Engineer: A glutamate on a helix of our target, the abortive infection protein AbiGII, puts a negative charge between a valine and a methionine, and a 63-residue minibinder lies across it.

The target sequence is: MKTSEQIKGAIRNITKKTGVNANSLLQMCLFEGILEKISKSKYKNHIILKGGLLISSLIGVEMRSTLDMDTTIRGLPINEENISKILYEILEITIDADIVYRLIKLERIRKEDLYEDFCATISCRYGKINANLNIDITTGDIITPKEIQYSYEKILEEGSISILTYTIETIIAEKFETISSRNITTTRARDFYDLYMLYKLYKSKIDRNVLKEAITLTSQQRNSFSLVLQYKEIVKLFYQSNSLKNLWDKYIQNNPYANEISFDDTISIYEEIGSILEKY

The starting binder is: MRARFSSDDALKRFFRARKRRVERELRRAERSERRGDEDARAEAHFLRRLIRSLERRLAAFDQ

Modelled complex:
């Protein structure tokens, strides 16, 4: 493990040469410490990585960085006390004695959708580096067909972390459902980008029957199955929406790597994924 | 070709150009790494990883 000054120096050079946000690189390095602790804990088969950190690993950090870690927990009692205990035990595992992680807050997030989420705030000290990390924790997620063992490659040092994650089909299904249910009122241009890139990069590895099942099960759990079946009508609304076009234009201004992707092409990918719901 | 200039073609050109730039930066970082610069070791690791990612993207978009 490198000193905090060596890591800061490397991040500074990488940002200068690649344009990847320095704070995102630092946050991802610190999250890797937590991922490694999870992988060595007795909870390793109960905590599943999802969301932006996983997507960043799949697409490439240069094309998709993140400031948060998203997980789901399975097969454990779910309440604030047990989540706190789980996190405390994970954070006590020593990987690098020079990096100190401490749980400072756990908030229950209530939703109308009958499941509870938590947000943990973890302080991290590493020499002069001081950072707060947010970990979102959901429960009751559908993972189709089930979670997989994934080899997460570290960004600044050699080595991989073996952890449980969502399948690509589940990620795509959730993005497809979210885009469908929010429709033209979405404020999340990144969902269109993530869907486009994941589908284009992994189309040959996607099992179409599994993807169809993932969309079906996820949308049924979220009470949006009838909406996802209407994807053709949603596509028409997307092509007509000036607000979505403006949202996309703002997104690519702030994320230059996406500048080569037209909004129409993201809609085309959304439509192609929806066609999996058709028979034959 | 021009009116339906696909994002695929634009991205492939972007990835190829990016790969060439990153390869030059990697050679510089590797020279510093050989001189014992610890910052350069982490940087070179990141750049090698980025090159592999660019190669995977190019292969995916060539299919």
């Amino acid at each position: 493990m490198k000193t905090s000054e060596q890591i800061k120096g490397a991040i500074r050079n990488i940002t200068k040469k690649t344009g990847v946000n320095a704070n995102s690189l630092l946050q991802m390095c610190l999250f890797e410490g937590i991922l490694e602790k999870i992988s060595k804990s007795k909870y390793k088969n109960h905590i599943i990585l999802k969301g932006g950190l996983l997507i960043s690993s799949l697409i490439g950090v240069e094309m998709r960085s993140t400031l948060d870690m998203d997980t789901t927990i399975r097969g454990l009692p779910i309440n604030e006390e047990n989540i706190s205990k789980i996190l405390y035990e994970i954070l006590e595992i020593t990987i690098d004695a020079d990096i100190v992680y401490r749980l400072i807050k756990l908030e229950r997030i209530r939703k109308e959708d009958l499941y509870e989420d938590f947000c943990a705030t973890i302080s991290c000290r590493y020499g002069k580096i001081n950072a707060n990390l947010n970990i979102d924790i959901t429960t009751g997620d559908i993972i189709t067909p089930k979670e997989i063992q994934y080899s997460y490659e570290k960004i600044l040092e050699e080595g991989s972390i073996s952890i449980l994650t969502y399948t690509i089909e589940t990620i795509i299904a959730e993005k497809f459902e979210t885009i469908s249910s929010r429709n033209i009122t979405t404020t999340r241009a990144r969902d269109f980008y993530d869907l486009y890139m994941l589908y284009k990069l992994y189309k040959s590895k996607i099992d179409r029957n599994v993807l169809k099942e993932a969309i079906t099960l996820t949308s049924q759990q979220r009470n949006s199955f009838s909406l996802v079946l209407q994807y053709k009508e949603i596509v028409k609304l997307f092509y007509q929406s000036n607000s979505l076009k403006n949202l996309w234009d703002k997104y690519i201004q702030n994320n230059p790597y996406a500048n080569e992707i037209s909004f129409d092409d993201t809609i085309s990918i959304y439509e192609e994924i929806g066609s999996i719901l058709e028979k034959y | 070709m021009r009116a339906r200039f696909s994002s695929d073609d634009a991205l492939k050109r972007f990835f190829r150009a990016r790969k060439r730039r990153v390869e030059r930066e990697l050679r510089r970082a590797e020279r510093s790494e050989r001189r014992g610069d610890e910052d350069a070791r982490a940087e070179a690791h990141f750049l090698r990883r980025l090159i592999r990612s660019l190669e995977r993207r190019l292969a995916a978009f060539d299919q």

How should I read the outcomes?

Analyst: Every structure and every change in binding here is predicted, and none is measured. Each trial is compared with the reference, the best design so far.

Engineer: Trial 1 is F to Q at position 61, on the binder's second helix, where the ring rests against target K200 and L201. What happens?

Analyst: The variant is predicted to bind far more weakly and is dropped. No reliable pose emerges, but a polar amide is probably a poor cover for leucine and the hydrocarbon stem of lysine.

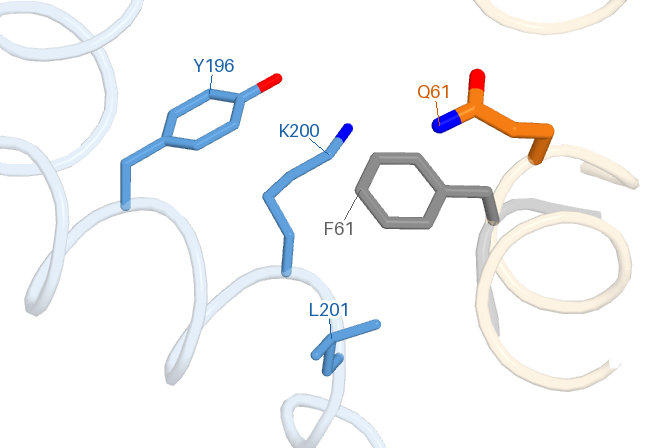
F to Q at position 61, with the old side chain gray, the new one orange, and target Y196, K200 and L201 blue. Here and below, any dashes link polar atoms that lie close in one sampled model; the text counts only contacts that most of the models share.

Engineer: Trial 2 is S to K at position 7, on the first helix. The serine hydrogen-bonds to target D265 and the backbone of E260 and S262.

Analyst: That is computed to be strongly unfavorable, and the binder cannot be placed with confidence. Lysine might seem suited to aspartate, but it is probably too long to replace a hydroxyl tucked against a loop.

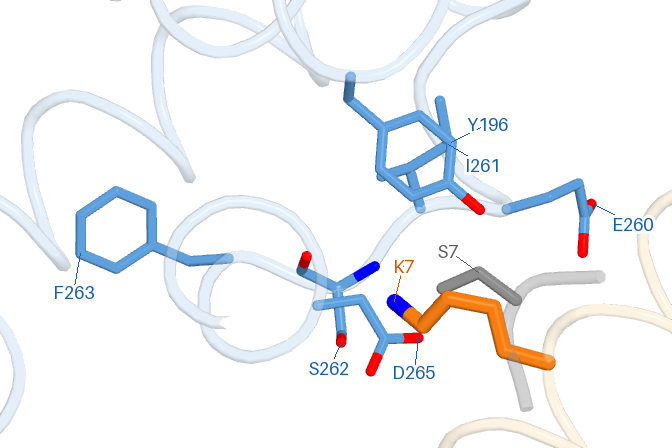
S to K at position 7, overlaid on the reference pose near target E260, S262 and D265.

Engineer: Trial 3 is H to K at position 45. The histidine lies along target L156, E157 and E158, hydrogen-bonding to the backbone of K154 and E157.

Analyst: Much weaker binding is predicted, with no dependable pose. I infer that this loop, although acidic, needs the ring's shape and hydrogen-bond geometry more than a positive charge.

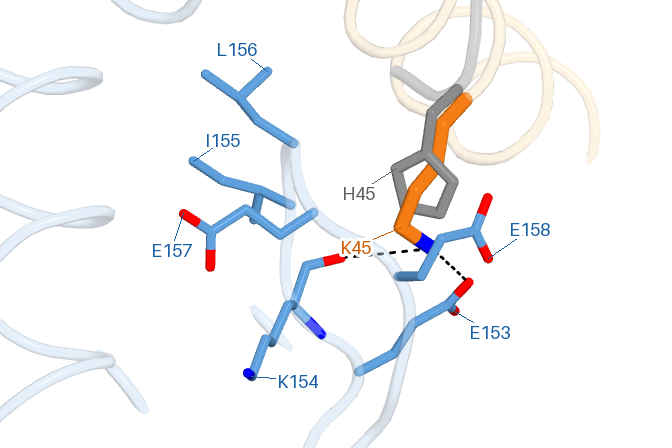
H to K at position 45, beside target residues E153 through E158.

Engineer: Trial 4 combines R to E at position 49 with R to K at position 52. Both arginines form salt bridges with target E153, and the first also touches I155.

Analyst: The pair is computed to be highly unfavorable, and its contacts are uncertain. The new glutamate may repel target E153, though neither mutation is tested alone.

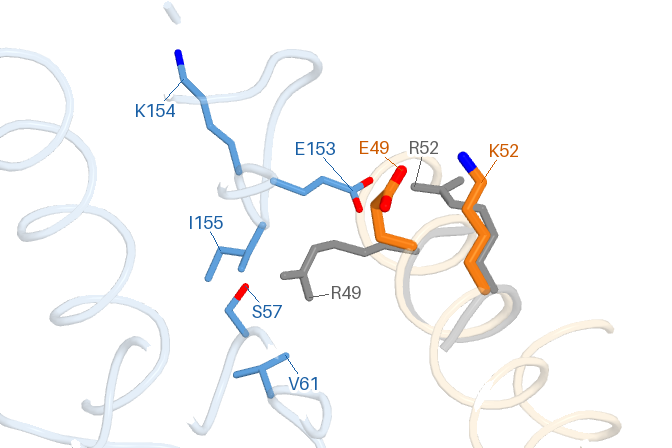
R to E at position 49 and R to K at position 52, overlaid on the reference pose near target E153 and I155.

Engineer: Trial 5 is A to H at position 10, where the alanine touches target E260.

Analyst: Predicted binding is about the same, so the reference stays. Histidine also touches E260, and binder E43 gains a hydrogen bond to target N13. There seems to be room for a ring but little reward.

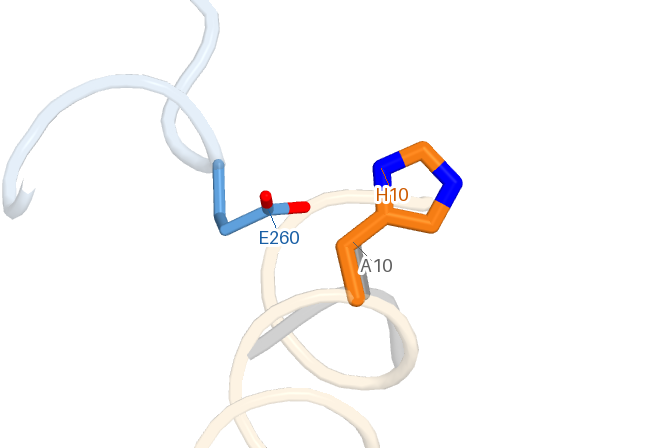
A to H at position 10, beside target E260.

Engineer: Trial 6 is R to P at position 57. The arginine forms a salt bridge with that glutamate, target E62, hydrogen-bonds to the I59 backbone and leans on L201.

Analyst: This design is predicted to bind more weakly. Proline keeps only the L201 contact, while binder F61 loses its own. New contacts from binder F14 to target Y257 and binder R56 to the target L58 backbone apparently cannot compensate. Proline may also strain the helix.

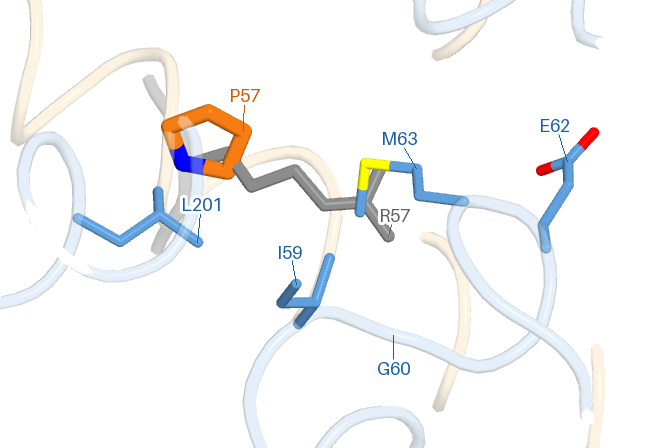
R to P at position 57, near target I59, E62 and L201.

Engineer: Trial 7 pairs L to F at position 11 with R to K at position 28. The leucine nestles among target Y196, E260 and I261, while the arginine has no lasting target contact.

Analyst: Together they are computed to be very unfavorable, leaving no trustworthy pose. Phenylalanine may overfill the leucine's space, but the other mutation could contribute.

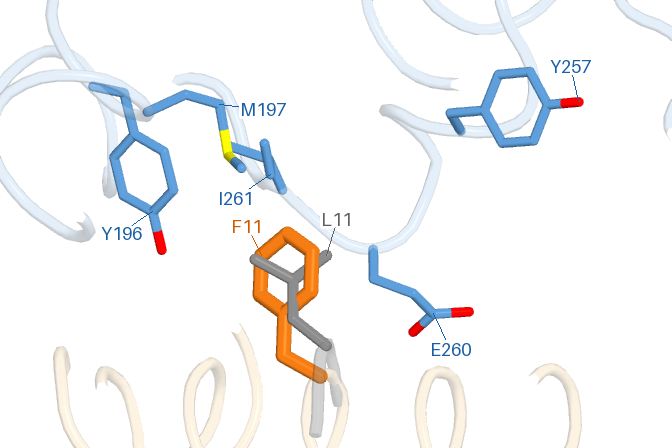
L to F at position 11, among target Y196, E260 and I261.

Engineer: Trial 8 is L to H at position 50, where the leucine rests on target E62.

Analyst: The prediction is weaker binding. Histidine adds a hydrogen bond to E62, but binder R57 loses its salt bridge there. The new bond may displace a more useful interaction.

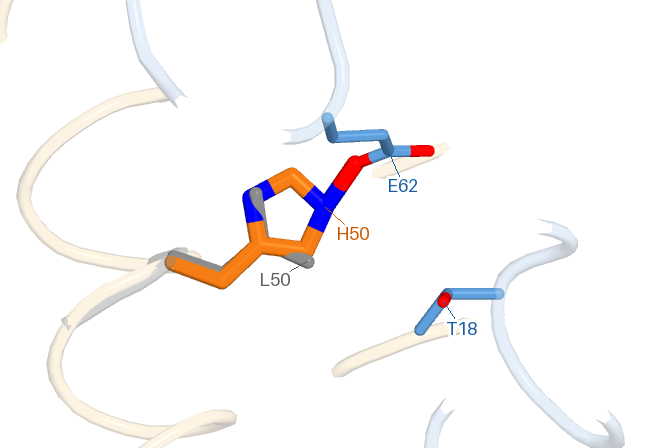
L to H at position 50, near target T18 and E62.

Engineer: Trial 9 is S to Y at position 6 with L to V at position 11. The serine grazes target D265, and the leucine meets Y196, E260 and I261.

Analyst: The combination is computed to be unfavorable. The tyrosine's backbone hydrogen-bonds to D265, but binder S7 loses its bond to target E260. Valine no longer reaches target Y196, which binder F61 now touches. Valine may be too short, though the two effects cannot be separated.

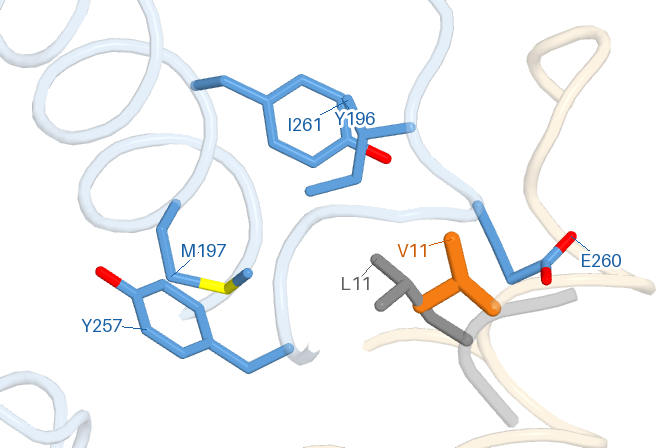
L to V at position 11, among target Y196, E260 and I261.

Engineer: Trial 10 is S to T at position 6, the serine that brushes target D265.

Analyst: That is computed to be neutral, and the starting design remains the reference. Threonine makes the same glancing contact, suggesting a peripheral position.

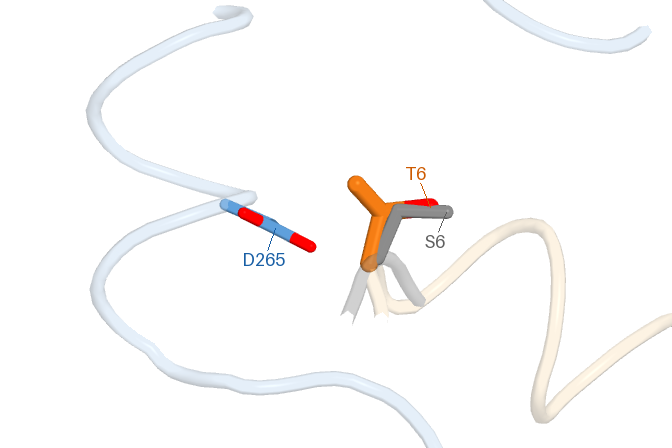
S to T at position 6, beside target D265.

Engineer: Trial 11 is R to L at position 49. The arginine lies against target E153 and I155, with a salt bridge to the former.

Analyst: The variant is predicted to bind more tightly and becomes the reference. Leucine touches both residues without the salt bridge, so nonpolar packing probably matters more here than charge pairing. Binder E43 also gains a hydrogen bond to target N13, though that brings no clear benefit in trial 5.

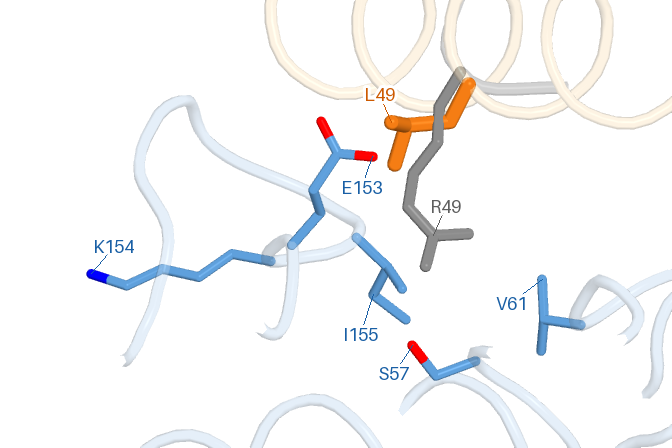
R to L at position 49, near target V61, E153 and I155.

Engineer: Trial 12 is S to H at position 53, where the serine hydrogen-bonds to the backbone of target I59.

Analyst: Predicted binding hardly moves, so serine stays. Histidine trades that bond for contact with target G60. Binder D8 gains a hydrogen bond to target Y196, while binder R18 loses its packing and salt bridge with target E62. These changes may cancel.

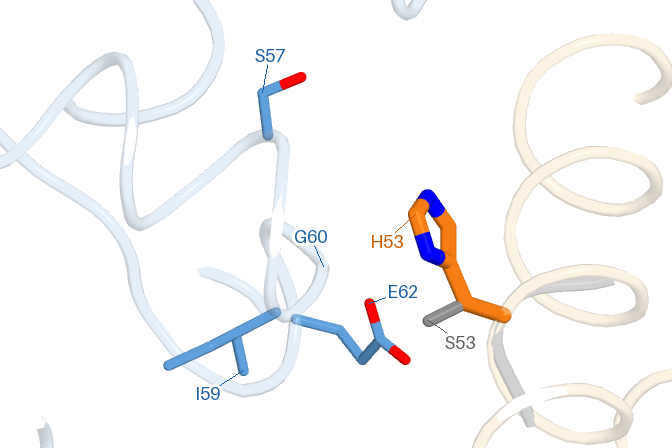
S to H at position 53, near target I59, G60 and E62.

Engineer: Trial 13 is D to P at position 39. The aspartate sits against target Q6 and G9.

Analyst: This mutation is computed to be favorable and is carried forward. Proline touches target Q6 and A10. Unlike position 57, this spot is near the start of the second helix, where proline's fixed backbone angle often fits well. Its nonpolar ring may also suit the target alanine.

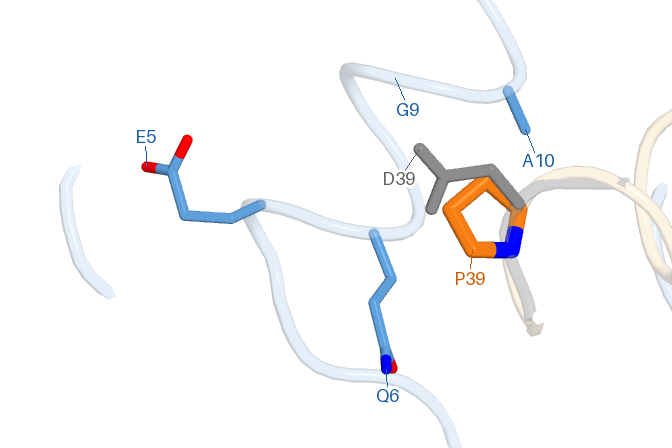
D to P at position 39, near target Q6, G9 and A10.

Engineer: Trial 14 puts S to H at position 53 into this new reference, where the serine still bonds to the target I59 backbone.

Analyst: The computed effect is again neutral, and the mutation is left out. Histidine meets target G60, while binder A42 and F46 pick up target M1 and L156, respectively. The added packing may only offset the lost hydrogen bond.

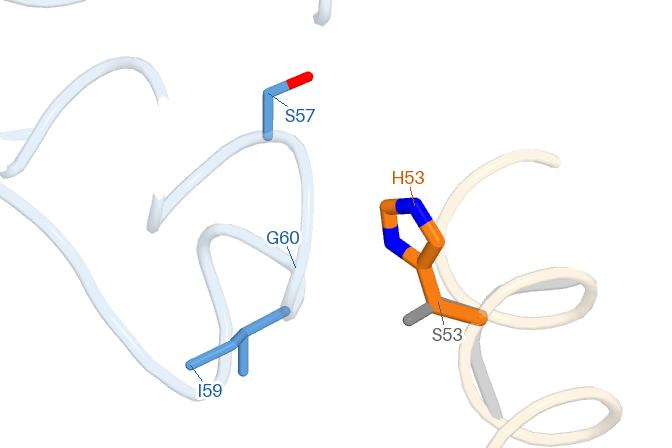
S to H at position 53, near target S57, I59 and G60.

Engineer: Trial 15 combines R to Y at position 21 with R to F at position 56. Neither arginine touches the target consistently.

Analyst: Tighter binding is predicted, and both mutations enter the reference. Tyrosine lies along target K17 and hydrogen-bonds to its backbone, while phenylalanine settles against target L201 and Y202. The rings probably extend the interface, but neither can take the credit alone.

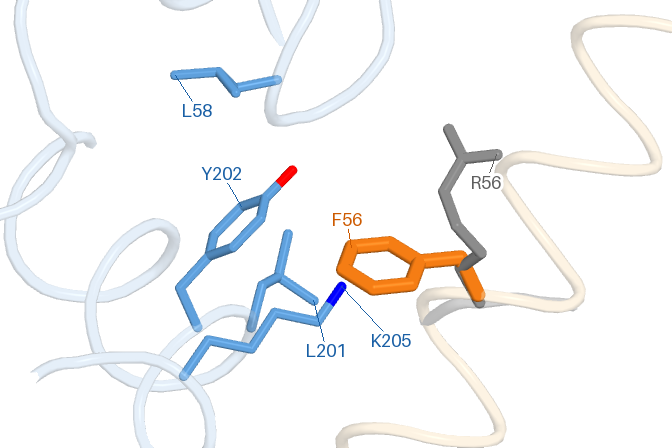
R to F at position 56, near target L58, L201, Y202 and K205.

Engineer: Trial 16 is R to H at position 18. The arginine touches target T18, hydrogen-bonds to its backbone and forms a salt bridge with E62.

Analyst: Binding is predicted to be essentially unchanged, so arginine stays. Histidine only skims target E62, and the contacts do not explain why losing the rest costs so little.

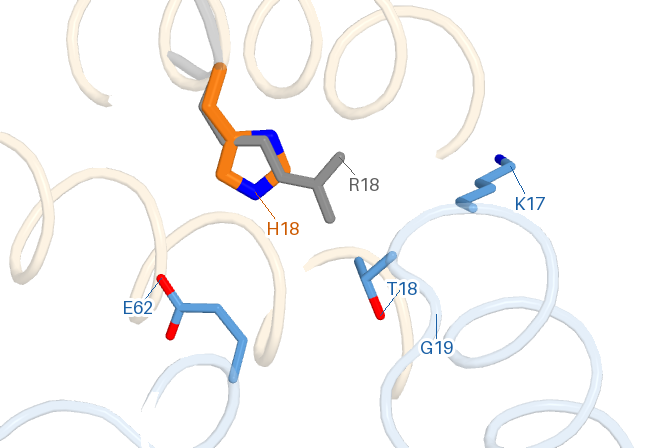
R to H at position 18, near target K17, T18 and E62.

Engineer: Trial 17 is H to N at position 45 with A to D at position 60. The histidine lies along target I155 through E158 and bonds to the K154 and E157 backbone. The alanine touches target L201.

Analyst: This design is predicted to bind far more weakly and is set aside. Asparagine instead bonds to the target L156 backbone and touches E157, while aspartate stays against L201. Binder A42 loses target L156, though binder D8 gains a hydrogen bond to target Y196. A looser hold on the loop, a charge against leucine, or both could be responsible.

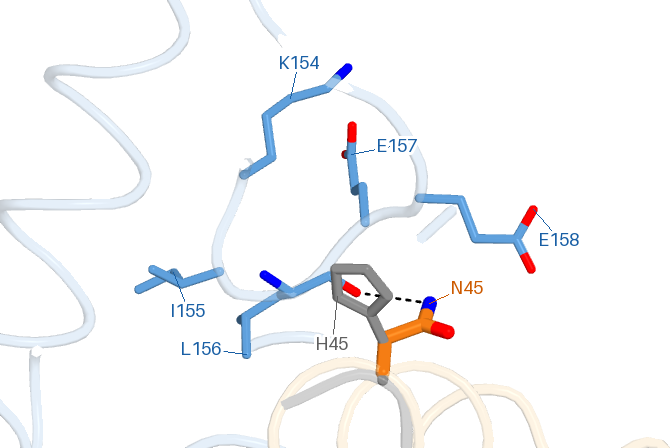
H to N at position 45, beside target residues K154 through E158.

Engineer: Which design is best overall?

Analyst: The one from trial 15, which is predicted to bind far more tightly than the start, with a confidently modelled interface. It carries R to Y at position 21, D to P at position 39, R to L at position 49 and R to F at position 56.

Its sequence is: MRARFSSDDALKRFFRARKRYVERELRRAERSERRGDEPARAEAHFLRLLIRSLEFRLAAFDQ

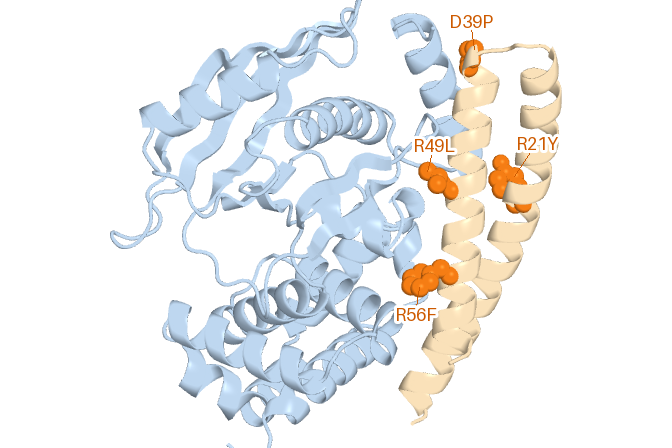
The final complex, with the target pale blue, the binder pale orange and the side chains that differ from the start as orange spheres.

Engineer: What does this target want from a binder?

Analyst: The predictions favor precise polar fits at the target's loops, with serine at binder position 7 and histidine at 45. They also favor arginine at 57, paired with target E62, and leucine beside it at 50. Binder F46 sits in a hydrophobic cluster including target I14, L25 and V61, though no trial tests it.

Elsewhere they favor nonpolar packing: phenylalanine at 61 against target L201, leucine at 49 against target I155, and proline at 39 near the start of its helix. Leucine at 11 and aromatic rings at 21 and 56 are supported only by paired mutations.

They argue against lysine at 7 or 45, glutamine at 61, histidine at 50 and proline at 57. With less certainty, they also discourage resizing position 11 or placing acidic side chains at 49 or 60.